Q: The target is an SGNH/GDSL hydrolase family protein.

Target sequence: MIYTALGDSITFGENATSPAKAYPQLVVSSLNAANSRKVRGFVLARPGWSSHELLDAVLWQDSSMIHLSDVVSVWIGGVDLASTAISSLLTGKLQPDERLLSSYRANLNGILQQVRHLSRANLVCCTQYNPFPNSAAAGEWIGRLNRVTREVAVRHGAKVAPAHQWFEGRQAELIAGYKTGRLQDVLSGSLPIHPNNLGHRAIAEGLAPYIHPAPKPVKRHSVKRHSLKRHKR

Starting nanobody, numbered sequentially along the chain: QVQLAESGGGLVQPGGSLRLSCSASGGFSSMVLAGWYRQAPGKQRELVASILIDDPSATNYADSVKGRFTISRDNVEKRVYLEMNNLKPEDTAVYYCNAPSWSGGYWGQGTQVTVSS

Computed backbone of the complex, before any changes:
């Protein structure tokens, strides 16, 4: 089985102490240790990618790993919100974000459409966890992002892995550099938004059940398809 | 690895002006924020000003410097500036540039500002 993880810094493995401790490799190792399948993993991700950059990568970069994939996971959208969230903090003004959500929707739709075009892979979309649980504004924006993720996933027959639930009540344990859980923490000289090693492990544990090929077709005995068989070639 | 470098510190009389500059070894395009922090002897490092890299009109200032200090970014020169006017003895500190990115947080080595008659 070939598993490809698409995303940004979280999928790339920021704040994991090695690539072997990042969630894509932890999923692969967990599945191989369980003897459920022989699994090989690939990653298409970079720190700072928005949904726009990931779409460009899937459309225009070498996508040979996607062609070979039996399952593809997508974890994107946090960067799409970041500028609006930080601008609201710095200016003290709530910013309209409907344009950003519309762009995220279009880009995620394009990503899933392209993966469907390139492969027969089972699709999994991850929701985003809220790195600032003590900020009502962050909670609202993440919730709206996750609603778009679910809606687009349903349109493409993709499963939704509820990563926001894996982090709920555990952000201080699972997020590298976690301080108060307020958006103001970004003014402390670093961005406390990435999973630490425990956070990557929590992601891998929650995500592994979703990482499987599409179910086998069930054989049918009751219907002959004479005319359709002549058109399949 | 990104390296930040501060310049423009020095000795100045009360009421004087200085302009601090911060450069990044690849520019600021990969950064999310930039900020100026200061640390006086025996005190904790404190935020002075911050600017959003993607929208330089989004800025924030500590109350103690508001109206006297201006943070700005120059896309051509790939620098972040702190213009300090009407300097007071209380502004005496080591000033640090900071610029967090999606790959980590980066700090400069600091530049001394001394306001003394």
């Amino acid at each position: 089985m070939i598993y490809t993880a698409l995303g940004d810094s979280i999928t790339f493995g920021e704040n994991a102490t090695s690539p072997a401790k990042a969630y894509p490799q932890l999923v692969v190792s967990s599945l191989n240790a369980a003897n459920s399948r022989k699994v090989r993993g690939f990653v298409l991700a970079r720190p700072g990618w928005s949904s726009h950059e990931l779409l460009d990568a899937v459309l225009w970069q070498d996508s040979s790993m996607i062609h070979l994939s039996d399952v593809v996971s997508v974890w994107i959208g946090g960067v799409d919100l970041a500028s609006t969230a930080i601008s609201s903090l710095l200016t003290g003004k709530l910013q309209p974000d409907e344009r950003l959500l519309s762009s995220y929707r279009a880009n995620l739709n394009g990503i899933l459409q392209q993966v469907r075009h390139l492969s027969r892979a089972n699709l999994v979309c991850c929701t985003q966890y809220n790195p600032f649980p003590n900020s009502a504004a962050a909670g609202e924006w993440i919730g709206r992002l996750n609603r778009v993720t679910r809606e687009v996933a349903v349109r493409h027959g993709a499963k939704v892995a509820p990563a926001h639930q894996w982090f709920e009540g555990r952000q201080a344990e699972l997020i590298a550099g976690y301080k108060t859980g307020r958006l103001q923490d970004v003014l402390s000289g670093s961005l406390p938004i990435h999973p630490n090693n425990l956070g990557h492990r929590a992601i891998a544990e929650g995500l592994a059940p979703y990482i499987h090929p599409a179910p086998k077709p069930v054989k049918r005995h009751s219907v002959k398809r004479h005319s359709l068989k002549r058109h399949k070639r | 690895q990104v390296q930040l470098a501060e310049s423009g510190g020095g000795l100045v009389q009360p009421g004087g002006s200085l302009r601090l500059s911060c450069s990044a070894s690849g520019g600021f395009s990969s950064m999310v924020l930039a900020g100026w922090y200061r640390q006086a002897p025996g005190k904790q490092r404190e935020l002075v000003a911050s600017i959003l890299i993607d929208d330089p009109s989004a800025t924030n200032y500590a109350d103690s410097v508001k109206g006297r200090f201006t943070i700005s970014r120059d896309n051509v020169e790939k620098r972040v500036y702190l213009e300090m006017n009407n300097l007071k003895p209380e502004d005496t500190a080591v000033y640090y540039c900071n610029a967090p990115s999606w790959s980590g947080g980066y700090w400069g080595q600091g530049t001394q500002v001394t306001v003394s008659s």

A: Every structure, gain, loss and neutral result described here is computed rather than measured.

Q: What happens with L to F at position 33 and D to L at position 54 of the binder?

A: The pair is predicted to diminish binding. In CDR1, L33 rests against target I86 and V186, whereas F33 keeps only I86. In CDR2, leucine cannot replace the hydrogen bond from D54 to target S83. Either loss could matter. The starting sequence remains the template, meaning the best design so far.

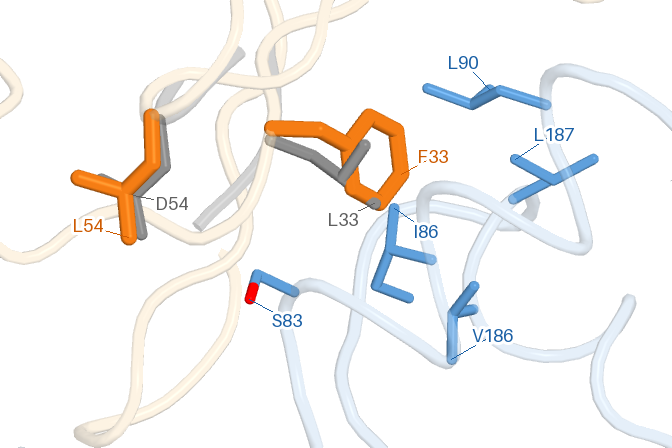
L to F at position 33 and D to L at position 54 near target S83, I86 and V186, with old side chains gray, new ones orange and target residues blue. Dashes in these pictures mark polar contacts in a single prediction; only those that persist from model to model count as bonds in the text.

Q: What about D to E at position 54 with N to P at position 98?

A: The predicted effect is strongly negative, and the mutant cannot be placed reliably. In the template, D54 hydrogen-bonds to target S83, and N98 in CDR3 to the backbone of target G189. Glutamate may be too long, and proline lacks asparagine's side-chain amide.

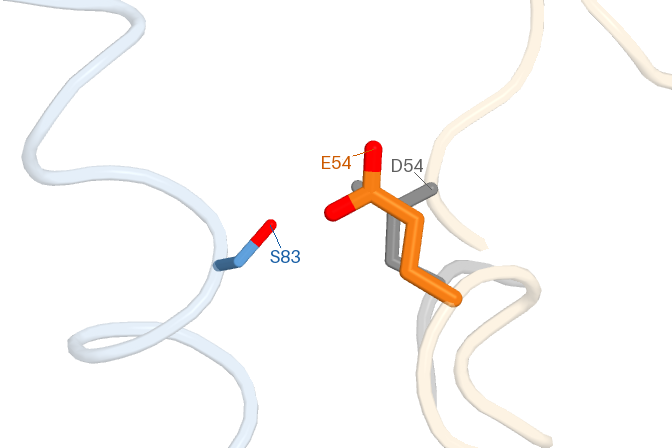
D to E at position 54 beside target S83, overlaid on the template's pose.

Q: And L to I at position 52, N to S at position 98 and S to G at position 101?

A: The modelled interface deteriorates sharply, leaving no trustworthy pose. Isoleucine's branching might disturb the fit L52 has against target I86 and S87, serine might fall short of target G189, and glycine might loosen CDR3.

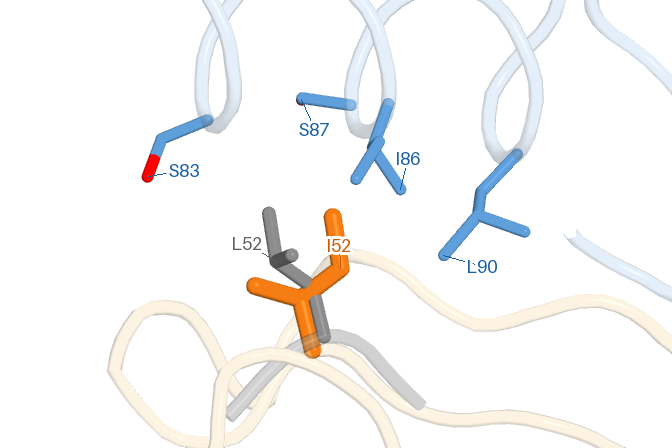
L to I at position 52 near target I86 and S87, overlaid on the template's pose.

Q: How do P to L at position 100 and S to R at position 103 fare?

A: They are predicted to boost binding, and both enter the template. Where S103 only grazes target E14 and P47, R103 lies against both and pairs its positive charge with E14. L100 keeps proline's contacts with target G189 and S190 but loses L191. Binder W102 also gains a backbone hydrogen bond to target H194, so removing proline may let the loop settle differently.

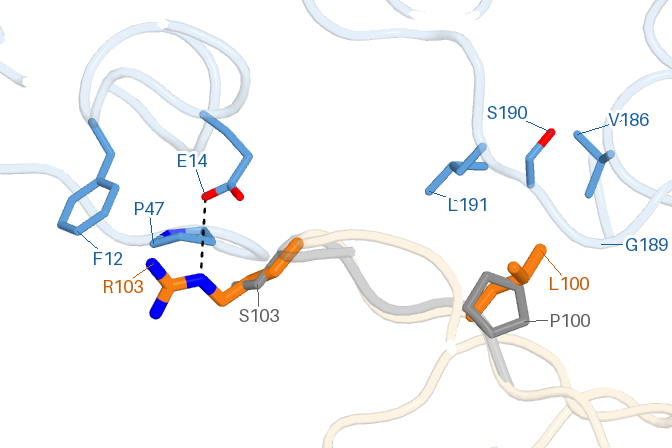
P to L at position 100 and S to R at position 103, with target E14, P47, G189 and S190.

Q: What comes of V to I at position 32 with R to S at position 103?

A: Predicted binding is about the same, so the template stays. Like valine, I32 only brushes the target. S103 gives up the salt bridge to target E14, which suggests that the earlier gain owes more to L100, although the substitution at 32 clouds the comparison.

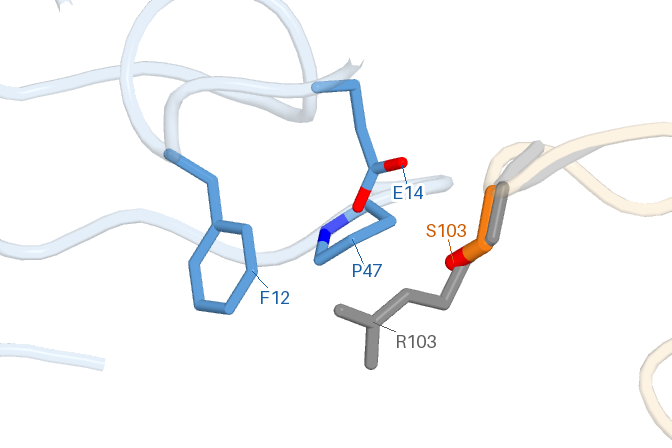
R to S at position 103 near target E14 and P47.

Q: And T to F at position 59 with R to M at position 103?

A: The predicted effect is neutral, and neither is kept. F59 stays at the margin, near target L90. M103 retains packing against target E14 and P47 without a charge, again suggesting that the salt bridge is dispensable.

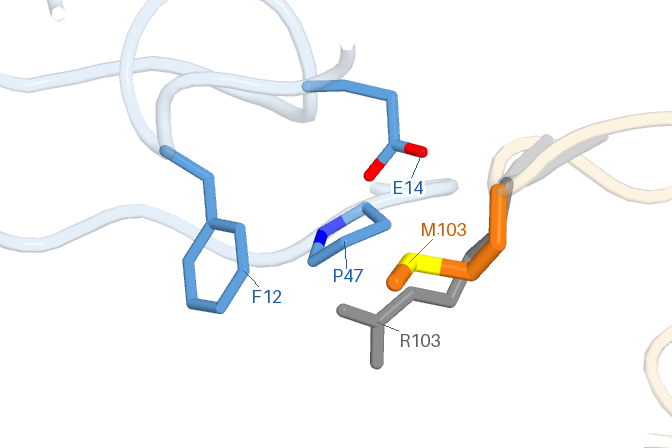
R to M at position 103 beside target E14 and P47.

Q: What about L to A at position 33, T to K at position 59 and W to L at position 102?

A: This mutant is predicted to diminish binding greatly. W102 spans target P47, G48, V79, A82, L191 and I193, while leucine reaches only V79 and A82. A33 largely loses touch with target I86 and L90, and position 59 remains peripheral. Lost hydrophobic packing is the likely cost.

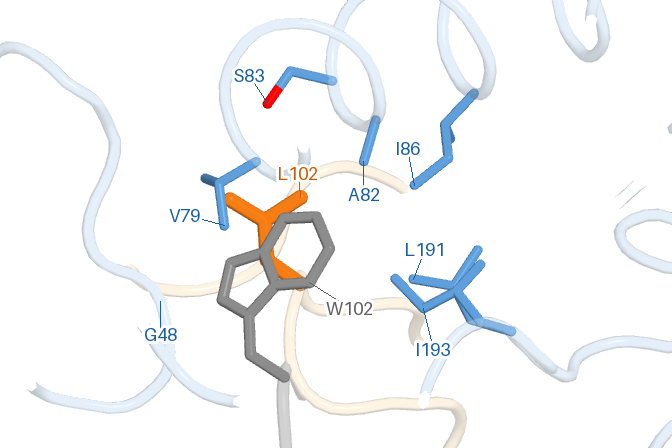
W to L at position 102 among target V79, A82, L191 and I193.

Q: How about L to I at position 52 with S to K at position 101?

A: The modelled interface deteriorates markedly, and the contacts do not readily explain it. I52 adds target I86 and L90 to leucine's contact with S87, and K101, like serine, merely skims target L191. The only loss is binder R103's packing against target P47.

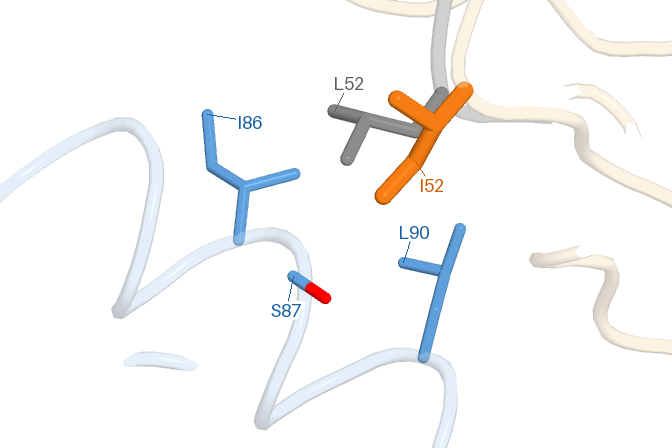
L to I at position 52 with target I86, S87 and L90.

Q: What do V to W at position 32 and T to L at position 59 do?

A: They leave predicted binding essentially unchanged, and the template stands. W32 packs against target I86, V186 and L191, where valine hardly makes contact, but binder L33 loses target L90. L59 stays marginal. Extra contact need not mean a better design.

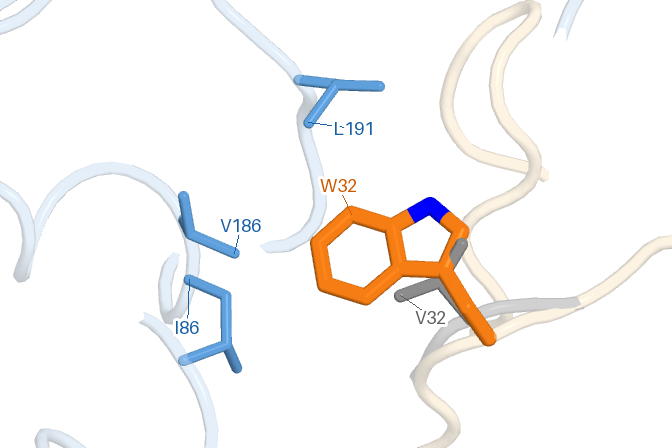
V to W at position 32 near target I86, V186 and L191.

Q: And S to K at position 30 with W to F at position 102?

A: The predicted effect is positive, and both join the template. F102 loses target P47 but keeps tryptophan's other contacts, including the backbone hydrogen bond to target H194. Neither residue at 30 makes a lasting contact. A smaller ring may suit this hydrophobic patch, but the contacts do not establish why the pair helps.

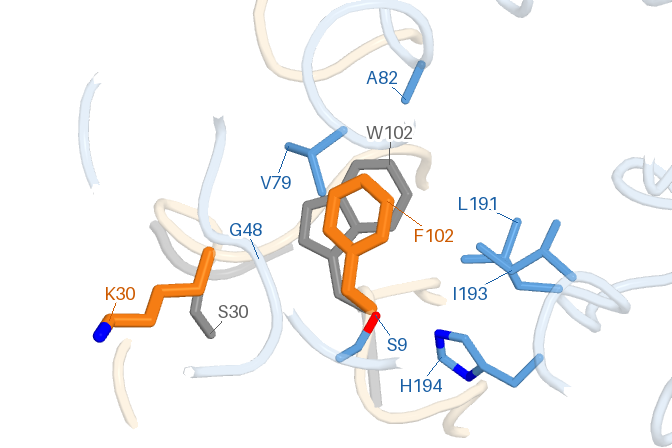
W to F at position 102 and S to K at position 30, with target V79, A82, L191 and I193.

Q: What about V to L at position 32, I to L at position 53 and G to A at position 105?

A: The modelled interface improves, and all three are carried forward. L32 settles against target A82 and I86, where valine only grazes I86. Position 53 still has no stable contact, and 105 stays at the fringe near target G189. F102 loses its hydrogen bond to target H194. Leucine's fit against the target helix may help, but its share is not isolated.

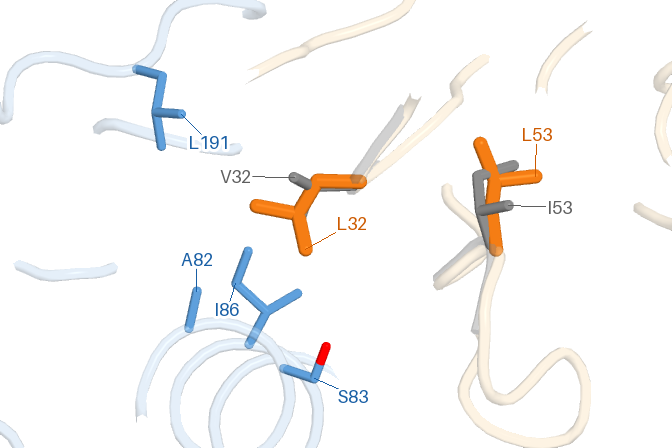
V to L at position 32 and I to L at position 53, with target A82 and I86.

Q: How do A to G at position 58, F to I at position 102 and R to Y at position 103 fare?

A: They are predicted to diminish binding severely. I102 regains the hydrogen bond to target H194 but loses target A82 and L191. G58 drops alanine's contact with target S87, and binder D54 loses its bond to target S83. Y103 trades the salt bridge for a hydrogen bond to the backbone of target P47. The new bonds apparently cannot offset the losses.

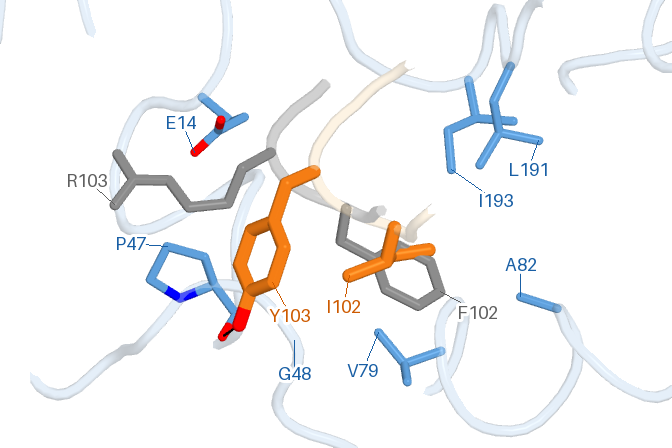
F to I at position 102 and R to Y at position 103 near target E14, P47, V79 and I193.

Q: And L to W at position 32, L to S at position 52 and A to L at position 105?

A: The predicted effect is heavily negative. Small, polar S52 gives up leucine's packing on target S83, I86 and S87. W32 swaps target I86 for V79. L105 presses against target G189, perhaps displacing binder Y37, which loses its hold on target L187, S188 and G189. A new salt bridge from binder K30 to target E53 does not compensate.

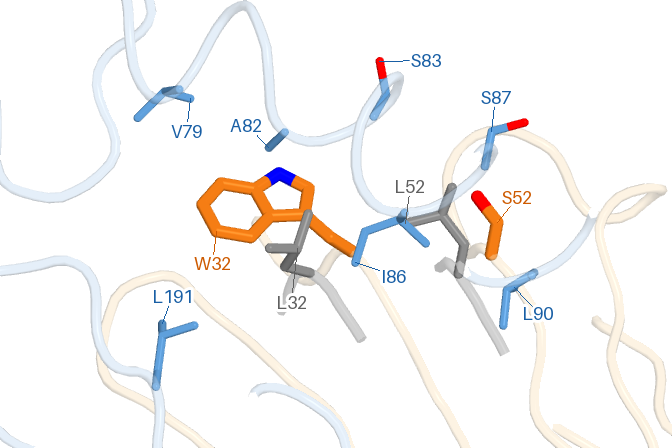
L to W at position 32 and L to S at position 52, with target V79, A82, I86 and S87.

Q: What happens with I to L at position 51 and L to H at position 100?

A: The modelled interface deteriorates greatly, and the binder adopts a different pose. L100 sits against target G189 and S190, whereas H100 meets target F42 and M65 and hydrogen-bonds to S64. Position 51 loses its faint contact with target L90. Polar histidine may suit the original site poorly, though either substitution could drive the shift.

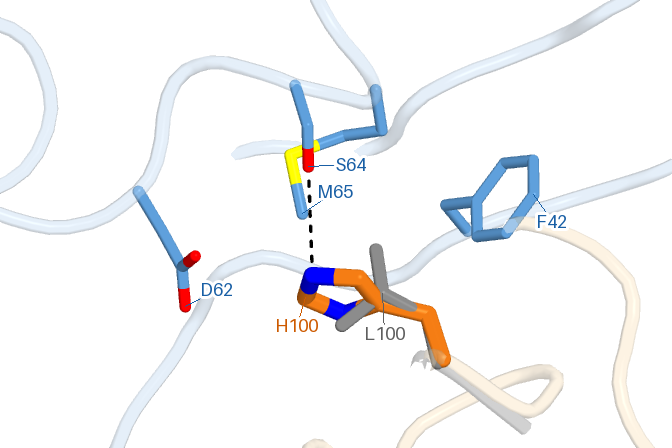
L to H at position 100 near target F42, S64 and M65, with the template overlaid on the mutant's pose.

Q: What about L to I at position 52, D to N at position 54 and A to P at position 58?

A: Binding is predicted to diminish substantially. I52 exchanges target S83 for L90, N54 loses the hydrogen bond to target S83, and P58 meets target T91 instead of S87. CDR2 seems to sit less well along the helix.

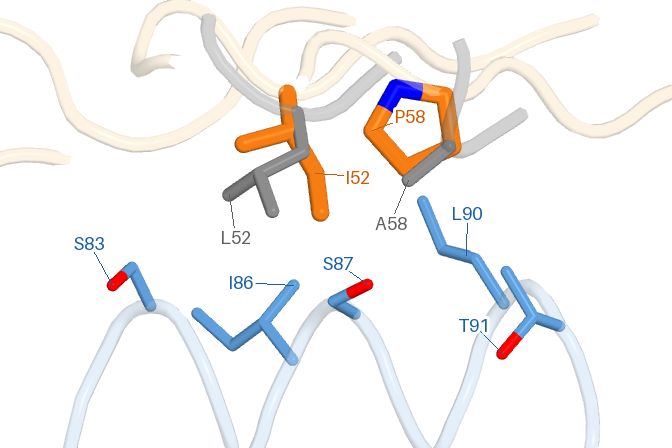
L to I at position 52 and A to P at position 58, with target S83, S87, L90 and T91.

Q: Which design is best overall?

A: The template carrying K30, L32, L53, L100, F102, R103 and A105. Its modelled interface is confident and improves greatly on the start.

Final sequence: QVQLAESGGGLVQPGGSLRLSCSASGGFSKMLLAGWYRQAPGKQRELVASILLDDPSATNYADSVKGRFTISRDNVEKRVYLEMNNLKPEDTAVYYCNALSFRGAYWGQGTQVTVSS

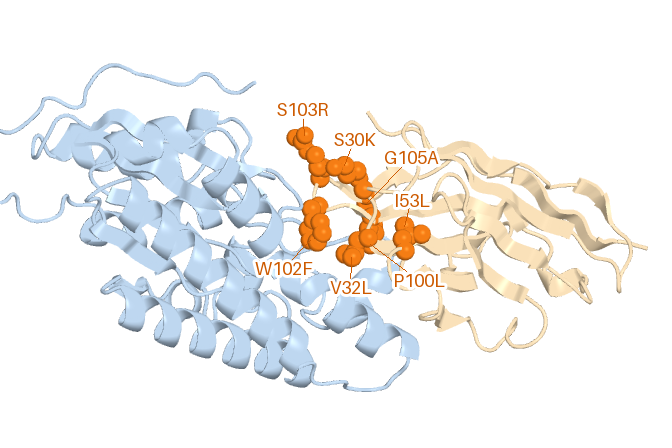
The final complex, with the target pale blue, the binder pale orange and substituted side chains as orange spheres.

Q: What does this target want from a binder?

A: The predictions favor an aromatic residue at 102, phenylalanine in the best design, against target V79, A82, L191 and I193. Along the target helix from A82 to L90, they favor binder leucines at 32, 33 and 52, alanine at 58, and D54 bonding to target S83. Binder Y37 and N98 hydrogen-bond to the target backbone around G189, with L100 packing alongside. Binder positions 59 and 103 appear more tolerant.

They disfavor mutants with aliphatic residues at 102, isoleucine or serine at 52, histidine at 100, or replacements for D54 or N98. Each of these comes with other substitutions, so individual blame remains an inference.